Design review of a minibinder against RNA 2',3'-cyclic phosphodiesterase

The target was the RNA 2',3'-cyclic phosphodiesterase of a Chloroflexota bacterium, possibly a single domain of it.

Target sequence: MARSLRLFVAVELPEEVLAHLTRIMARLRGQVPSGVQWVRPAGLHLTLKFLGNVPEEKLPSIVRAMEAAAFGVGPFTLHIRGAGVFPGPQAPRVVWLGVEGDLPPLRALQERLEEDLARVGFPRELRAFSPHLTVGRIRDRLPPSARQKLLQALDDLGRRESQELTVLALSLMESELAPGGAIYRRRASVPLPGASGQATFVS

The site combined strands and loops, with aromatic residues lying among several arginines. The starting design, a helical minibinder of 75 residues, met it mainly through its first helix and the following loop.

Starting sequence: MAKYTIDDLRDILDSIQDDAQNGLDLDEYEEAFLGSPAAAEAAEKRLLEEVGEAQAEEYLEVFKKMREVAEEEKQ

In silico complex, binder last:
């Protein structure tokens, strides 16, 4: 029986970056103690291409597409900077942190991944690539005082905090969905040229 | 999954969206899928147009289960 894995291609956040984001979210939680469901640090990553449920035998062709997308793209730097809400401050539903910096190589990787993975059976994403990090969700309307505290806290955060993220590799990630948060496993890692080495499978 | 609550299913939807990072308004879709049959049908068409069949299938499976749980609570 062929085994299927739920896969996506992402830039993983290093432990230092995750620790910083965890502190930011803890501070925000202290300022807005209820009404926001804060994302678990393990679920924070920058997704470039979602693949869905994939037969395990396709992993080598996916990794080859990742290697092709990374060809000629050396390591680059992003900044996790800026904070806000969607859809807007009057009725916030999502709390996000912005991604800035060397966006051209990030977009080039994403575009090449779309092209190369389409050739091996993974249709292009229909929505535009919009890099950001979702850190919280609001299911019920916040009371006006909590909303004001959240918006002020995000404004202060956006003016003062910047976390550097050096992109060194693309990761092929498996996720297992569950209430309370997904479980993530790295299945492969493709370093950007000049970062080091060849692609590595992790089983 | 008769043991999942609506909140459990919302957590699963959040994880699907975090992995895909596609920016859908999950509350708007939930409202439509739990509404009239016509609203649910229109939302399914809209979802397919926004994210395509493969990604939509994950969302649709969860929303279908949410409707089942909501119907059970009415009884």
């Amino acid at each position: 029986m062929a085994r299927s894995l739920r896969l996506f291609v992402a830039v993983e956040l290093p432990e230092e970056v995750l620790a910083h984001l965890t502190r930011i979210m803890a501070r925000l939680r202290g300022q807005v103690p209820s009404g926001v469901q804060w994302v678990r640090p393990a679920g924070l990553h920058l997704t470039l291409k979602f693949l869905g449920n994939v037969p395990e035998e396709k992993l080598p062709s996916i990794v080859r597409a990742m290697e092709a997308a990374a060809f000629g793209v050396g390591p680059f730097t992003l900044h996790i900077r800026g904070a806000g809400v969607f859809p807007g401050p009057q009725a916030p539903r999502v709390v996000w942190l912005g991604v800035e910096g060397d966006l051209p190589p990030l977009r080039a990787l994403q575009e090449r991944l779309e092209e190369d993975l389409a050739r091996v059976g993974f249709p292009r994403e229909l929505r535009a690539f919009s890099p950001h990090l979702t850190v919280g969700r609001i299911r019920d309307r916040l009371p006006p005082s909590a909303r004001q505290k959240l918006l002020q806290a995000l404004d202060d955060l956006g003016r003062r905090e910047s976390q550097e993220l050096t992109v060194l590799a693309l990761s092929l990630m498996e996720s297992e969905l569950a209430p309370g948060g997904a479980i993530y496993r790295r299945r492969a890692s493709v370093p950007l040229p000049g970062a080091s080495g060849q692609a590595t499978f992790v089983s | 999954m008769a043991k999942y609550t609506i909140d459990d299913l919302r957590d699963i939807l959040d994880s699907i969206q975090d992995d895909a990072q596609n920016g859908l308004d999950l509350d708007e879709y939930e409202e439509a899928f739990l509404g009239s049959p016509a609203a649910a049908e229109a939302a399914e068409k809209r979802l397919l147009e926004e994210v395509g069949e493969a990604q939509a299938e994950e969302y649709l499976e969860v929303f279908k289960k949410m409707r089942e749980v909501a119907e059970e609570e009415k009884q």

All structures and binding changes here were computed, and none was checked by measurement. Each mutant was made from the running best, initially the starting design, and substitutions always refer to the binder.

1. Judged against the running best, Asp19→Leu + Ala20→Gln had a far looser predicted hold on the target. In the first helix, binder Asp19 had formed a salt bridge with target Arg6 and hydrogen bonds to Ser175 and Tyr184. Leucine still lay against target Phe8 and Tyr184 but could make none of those bonds, the likely cost. Binder Gln20 touched target Phe50, as alanine had.

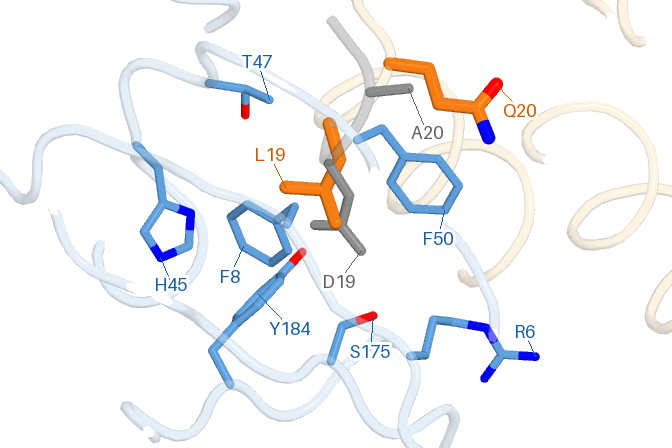
Asp19→Leu + Ala20→Gln near target Arg6, Phe8, Phe50 and Tyr184, with old side chains gray, new ones orange and target residues blue. Here and below, any dashes link polar atoms that lie close in one sampled model; the description keeps to bonds found in a majority of the models.

2. Asp14→Trp + Ser15→Asp was expected to bind much less tightly than the running best. Tryptophan rested against target Arg93 and Arg137 but gave up the aspartate's salt bridges to Arg137 and Arg139. Binder Asp15 made its own bridge to target Arg137 and a hydrogen bond to the Ala182 backbone, apparently without compensating. Either substitution could have been responsible.

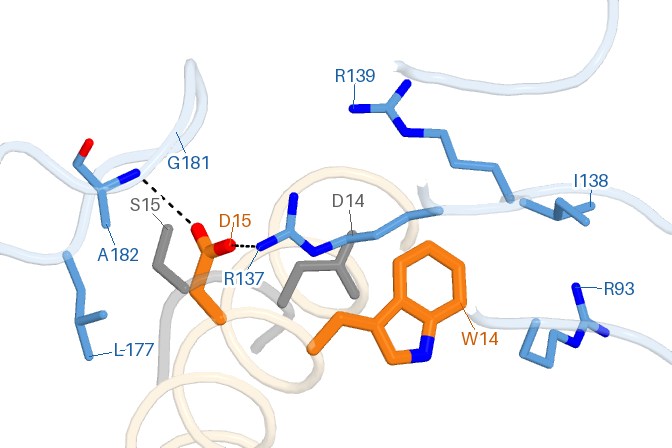
Asp14→Trp + Ser15→Asp near target Arg93, Arg137, Arg139 and Ala182.

3. Our model estimated that Asp18→Gln + Asn22→His boosted binding, and this mutant became the running best. Binder Gln18 exchanged a salt bridge with target Arg137 for a hydrogen bond, touched Val39 and Thr134, and bonded to the backbones of Gly43 and Thr134. In the binder's loop, His22 lay against target Arg127, replacing a backbone hydrogen bond. Glutamine's reach and hydrogen-bond donors may have helped, but neither substitution was tested alone.

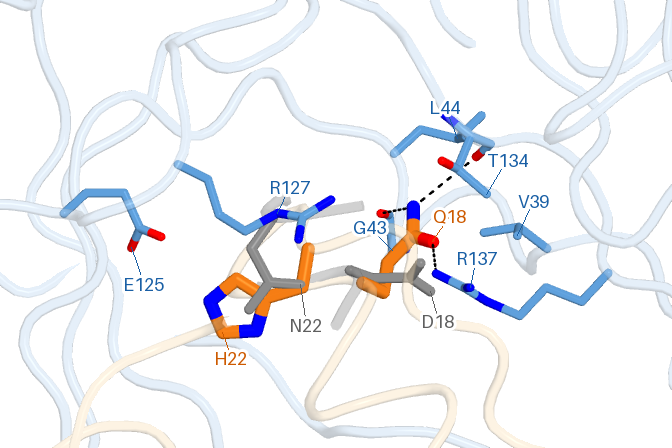
Asp18→Gln + Asn22→His near target Val39, Gly43, Arg127, Thr134 and Arg137.

4. With Asp19→Pro + Glu50→Lys, the modelled hold was far looser than that of the running best. Proline kept the backbone hydrogen bond to target Thr47 but lost the aspartate's links to Arg6, Ser175 and Tyr184, and it may also have strained the helix. Binder residue 50, in the third helix, only grazed target Arg127 before and after, so position 19 was the likelier cause.

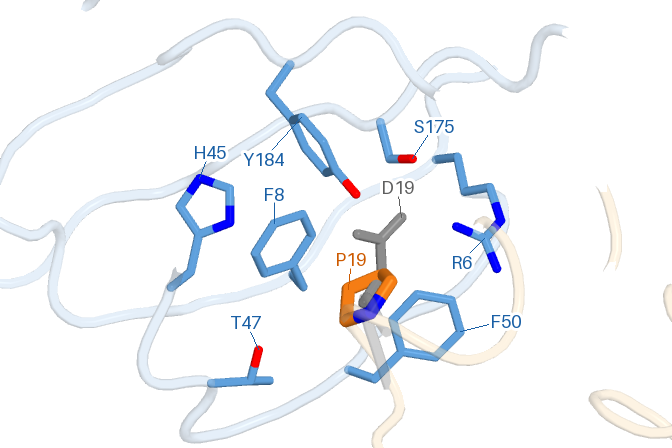
Asp19→Pro near target Arg6, Phe8, Thr47, Ser175 and Tyr184.

5. The Asp19→Asn + Ala20→Leu mutant was predicted to bind far more weakly than the running best. Asparagine, similar to aspartate in size but uncharged, retained hydrogen bonds to target Thr47 and Tyr184 while losing Arg6 and Ser175. Binder Leu20 stayed on target Phe50, and the pose shifted. This suggested that the charge at 19 mattered, although the bulkier leucine could have contributed.

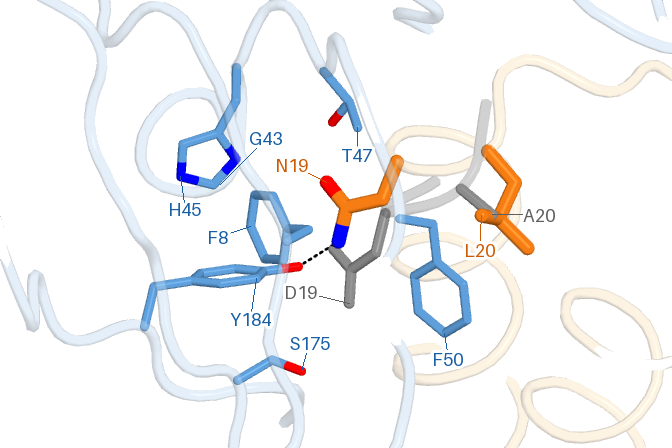
Asp19→Asn + Ala20→Leu near target Thr47, Phe50, Ser175 and Tyr184.

6. By the model's estimate, Asp14→Tyr + Asp19→Tyr sharply diminished binding. The mutant could not be placed reliably on the target, so its contacts were unknown. It removed the carboxylates that had paired with target Arg139 and Arg6, and the large rings may also have been hard to accommodate.

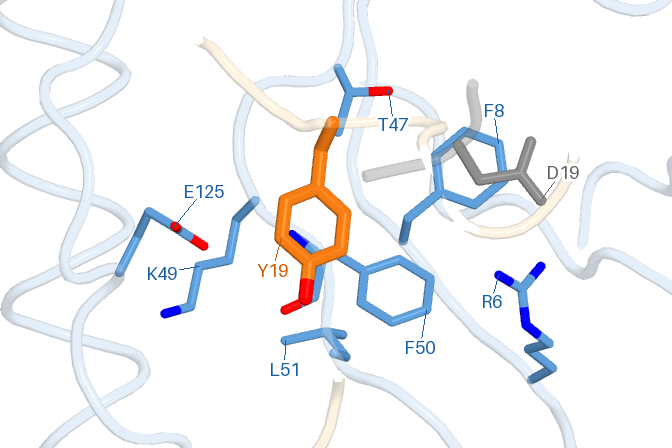
Asp19→Tyr, laid onto the earlier design's pose, near target Arg6, Phe8, Thr47 and Phe50.

7. The predicted hold of Asp8→Met + Asp11→Glu was neither firmer nor looser than that of the running best, which was kept. Binder residue 8 touched target Pro179 with either side chain. Binder Glu11 also met Pro179, giving up the aspartate's hydrogen bond to the Gly180 backbone. This early stretch of the first helix seemed tolerant.

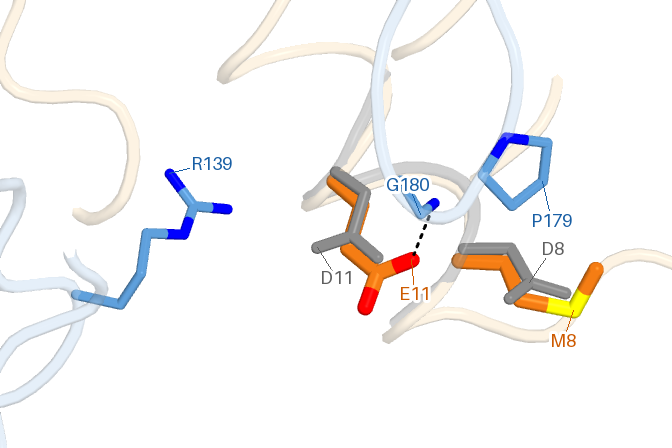
Asp8→Met + Asp11→Glu near target Arg139, Pro179 and Gly180.

8. Leu24→Ala + Glu58→Lys was expected to bind far less tightly than the running best, and it yielded no trustworthy pose. In the fourth helix, binder Glu58 had formed a salt bridge with target Arg6, which lysine would probably repel. Binder Leu24 had hardly contacted the target, but shortening it may have unsettled the loop.

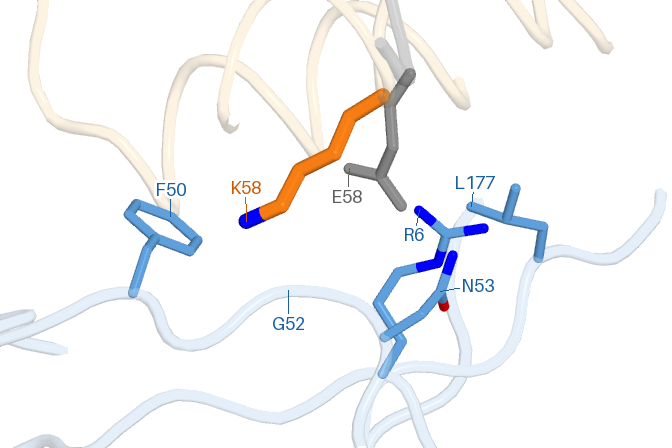
Glu58→Lys near target Arg6, Phe50 and Leu177.

9. The model estimated that Asp8→Glu + His22→Asn left binding about unchanged, and neither was retained. Binder Glu8 stayed on target Pro179, while the restored Asn22 only brushed target Arg127. Histidine's contact there therefore looked dispensable, which pointed tentatively to Gln18 as the source of the gain in mutant 3.

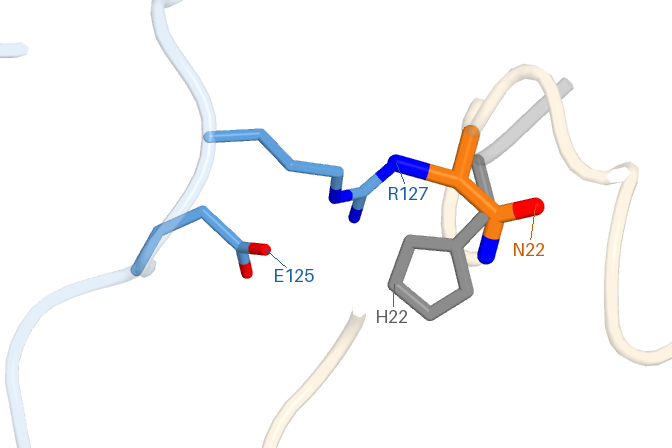
His22→Asn near target Glu125 and Arg127.

10. Ala20→His + Gly23→Leu had a firmer predicted hold than the running best and replaced it. Binder Gly23, in the loop, had scarcely reached the target. Leucine nestled against target Phe86, Val94 and His132, and its backbone bonded to Arg127. Binder His20 kept alanine's contact with target Phe50. Covering a largely nonpolar patch was the most plausible benefit, though the substitutions came together.

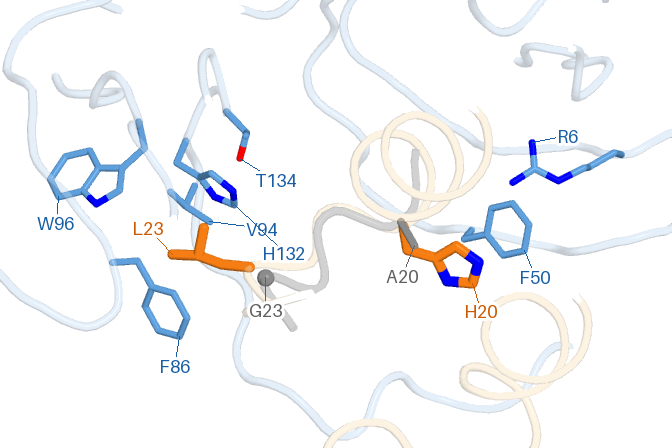
Ala20→His + Gly23→Leu near target Phe50, Phe86, Val94 and His132.

11. Asp19→Glu + Gln21→Val was predicted to bind less tightly than the running best. Glutamate preserved the salt bridge to target Arg6 and the bond to Tyr184 but lost those to His45 and Ser175, perhaps because of its extra length. Valine met target Lys49 and Phe129, abandoning the glutamine's hydrogen bonds to Thr47, Ser130 and His132. The setback was milder than with uncharged residues at 19, consistent with a role for the charge.

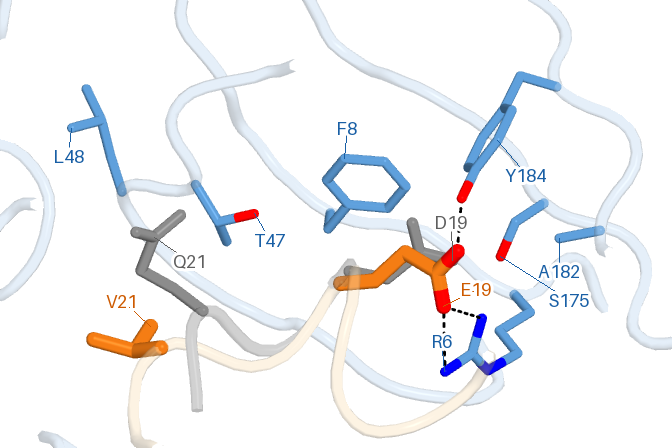
Asp19→Glu + Gln21→Val near target Arg6, Thr47, Ser175 and Tyr184.

12. Our model estimated that Leu23→Val + Asp25→Glu diminished binding. Valine still touched target Phe86, Val94 and His132, but the backbone bond to Arg127 disappeared, and the shorter side chain may have filled the patch less well. Binder residue 25, also in the loop, moved from target Arg93 to Phe86 and Pro87, which could equally have contributed.

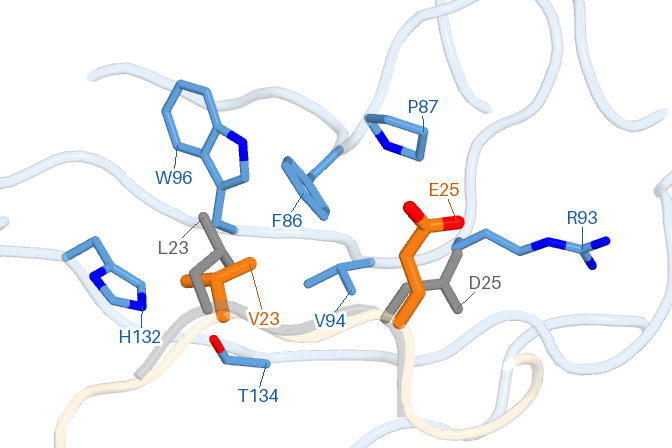
Leu23→Val + Asp25→Glu near target Phe86, Pro87, Arg93, Val94 and His132.

13. Beside the running best, which stayed in place, His20→Ala + Gln21→Met had about the same modelled hold. Alanine still reached target Phe50, supporting Leu23 as the more useful half of mutant 10. Methionine lost the glutamine's hydrogen bonds but lay along target Phe129, Pro131 and His132, so nonpolar contact apparently could stand in for them.

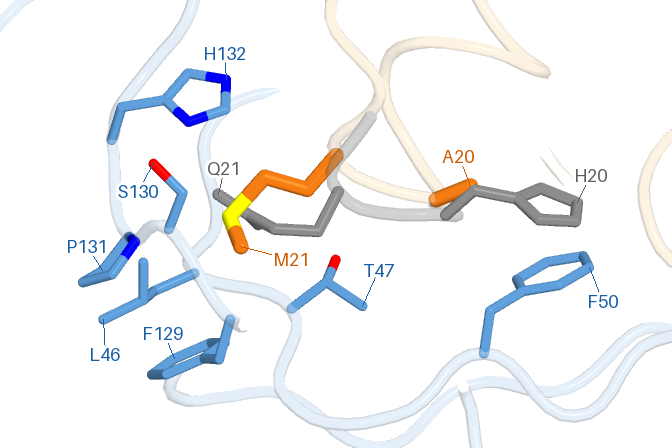
His20→Ala + Gln21→Met near target Phe50, Phe129, Pro131 and His132.

14. Arg10→Met + Gln18→Asp was expected to bind about as well as the running best and was not adopted. Methionine removed a positive charge beside target Arg139, along with most of the contact there. Binder Asp18 gave up target Gly43, Leu44 and His45 but regained its salt bridge to Arg137, possibly an even trade.

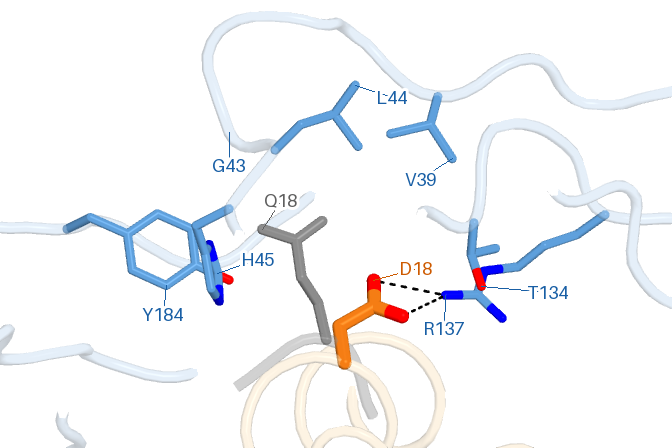
Gln18→Asp near target Gly43, Leu44, His45 and Arg137.

15. The model found no clear change in binding for Gln18→Asp + Gln55→Asn, so the running best stood. Aspartate again paired with target Arg137, and binder Asn55, in the fourth helix, bonded to target Glu125, which glutamine had only skimmed. With Leu23 present, position 18 seemed to accept either residue, weakening the case that Gln18 alone explained mutant 3.

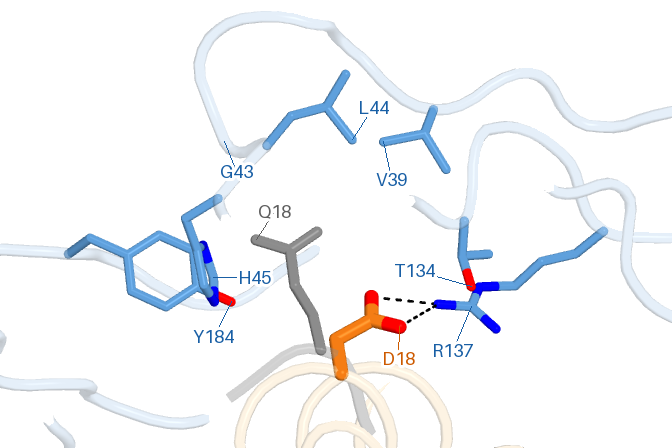
Gln18→Asp near target Gly43, His45, Thr134 and Arg137.

16. The predicted hold of Gln17→Met + Gln55→His was firmer than that of the running best, and both substitutions were carried forward. Binder His55 settled against target Glu125, and binder Gln18 gained a hydrogen bond to target Tyr184 while losing one to Thr47. Binder residue 17 made little contact before or after. These modest changes did not clearly explain the gain.

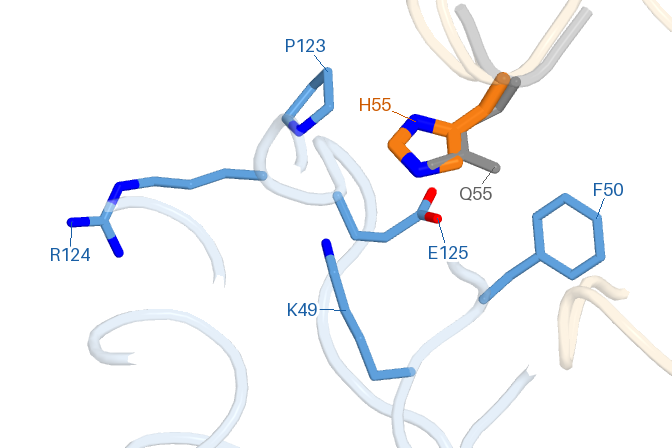
Gln55→His near target Phe50, Pro123 and Glu125.

17. Met17→Glu + Gln21→Asn was predicted to bind about as well as the running best and did not displace it. Glutamate added a salt bridge to target Arg137. The shorter asparagine kept its bond to the backbone of target Ser130 but lost those to Thr47 and His132. The effects may have cancelled, or both may have been small.

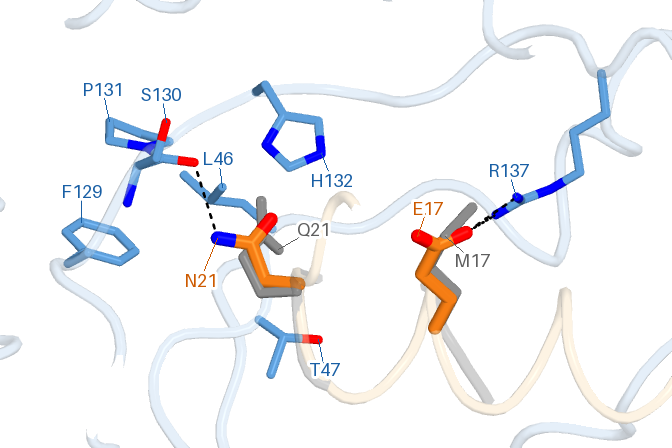
Met17→Glu + Gln21→Asn near target Thr47, Ser130, His132 and Arg137.

18. Our model estimated that Leu23→Tyr + Glu50→Ala weakened binding. Tyrosine kept target Phe86 and His132 and hydrogen-bonded to Trp96, but lost Val94. Alanine removed the salt bridge that binder Glu50 made with target Arg127 in the running best. A poorer fit of the ring, the missing charge, or both could have accounted for the result.

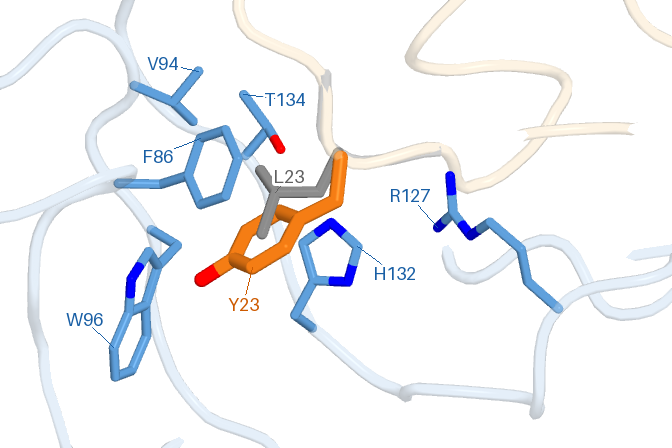
Leu23→Tyr near target Phe86, Val94, Trp96 and His132.

The best design overall was mutant 16, carrying Gln17→Met + Asp18→Gln + Ala20→His + Asn22→His + Gly23→Leu + Gln55→His. It was predicted to bind far better than the starting design, with a confidently modelled interface.

Final sequence: MAKYTIDDLRDILDSIMQDHQHLLDLDEYEEAFLGSPAAAEAAEKRLLEEVGEAHAEEYLEVFKKMREVAEEEKQ

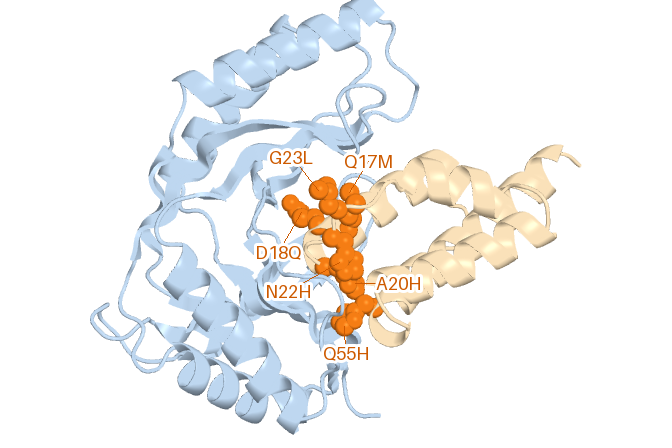
The whole final complex, with the target pale blue, the binder pale orange and side chains that differ from the start as orange spheres.

The predictions favored a binder that met this target's arginines with acidic side chains and covered its nonpolar patch, although every inference rested on paired substitutions. The strongest case was for aspartate at binder position 19, linking target Arg6, His45, Ser175 and Tyr184. Leucine was preferred at binder position 23, against target Phe86, Val94 and His132. On thinner evidence, the predictions also favored keeping binder Asp14 beside target Arg137 and Arg139, Glu58 beside Arg6, and Glu50 beside Arg127.

Elsewhere on the binder there was latitude: glutamine or aspartate at 18, alanine or histidine at 20, glutamine, methionine or asparagine at 21, and histidine or asparagine at 22. Met17 and His55 were favored as a pair, while positions 8, 10 and 11 tolerated the changes tried. The predictions argued against any tested replacement of Asp19, especially an uncharged one, and more tentatively against aromatic rings at 14, valine or tyrosine at 23, and a positive charge at 58.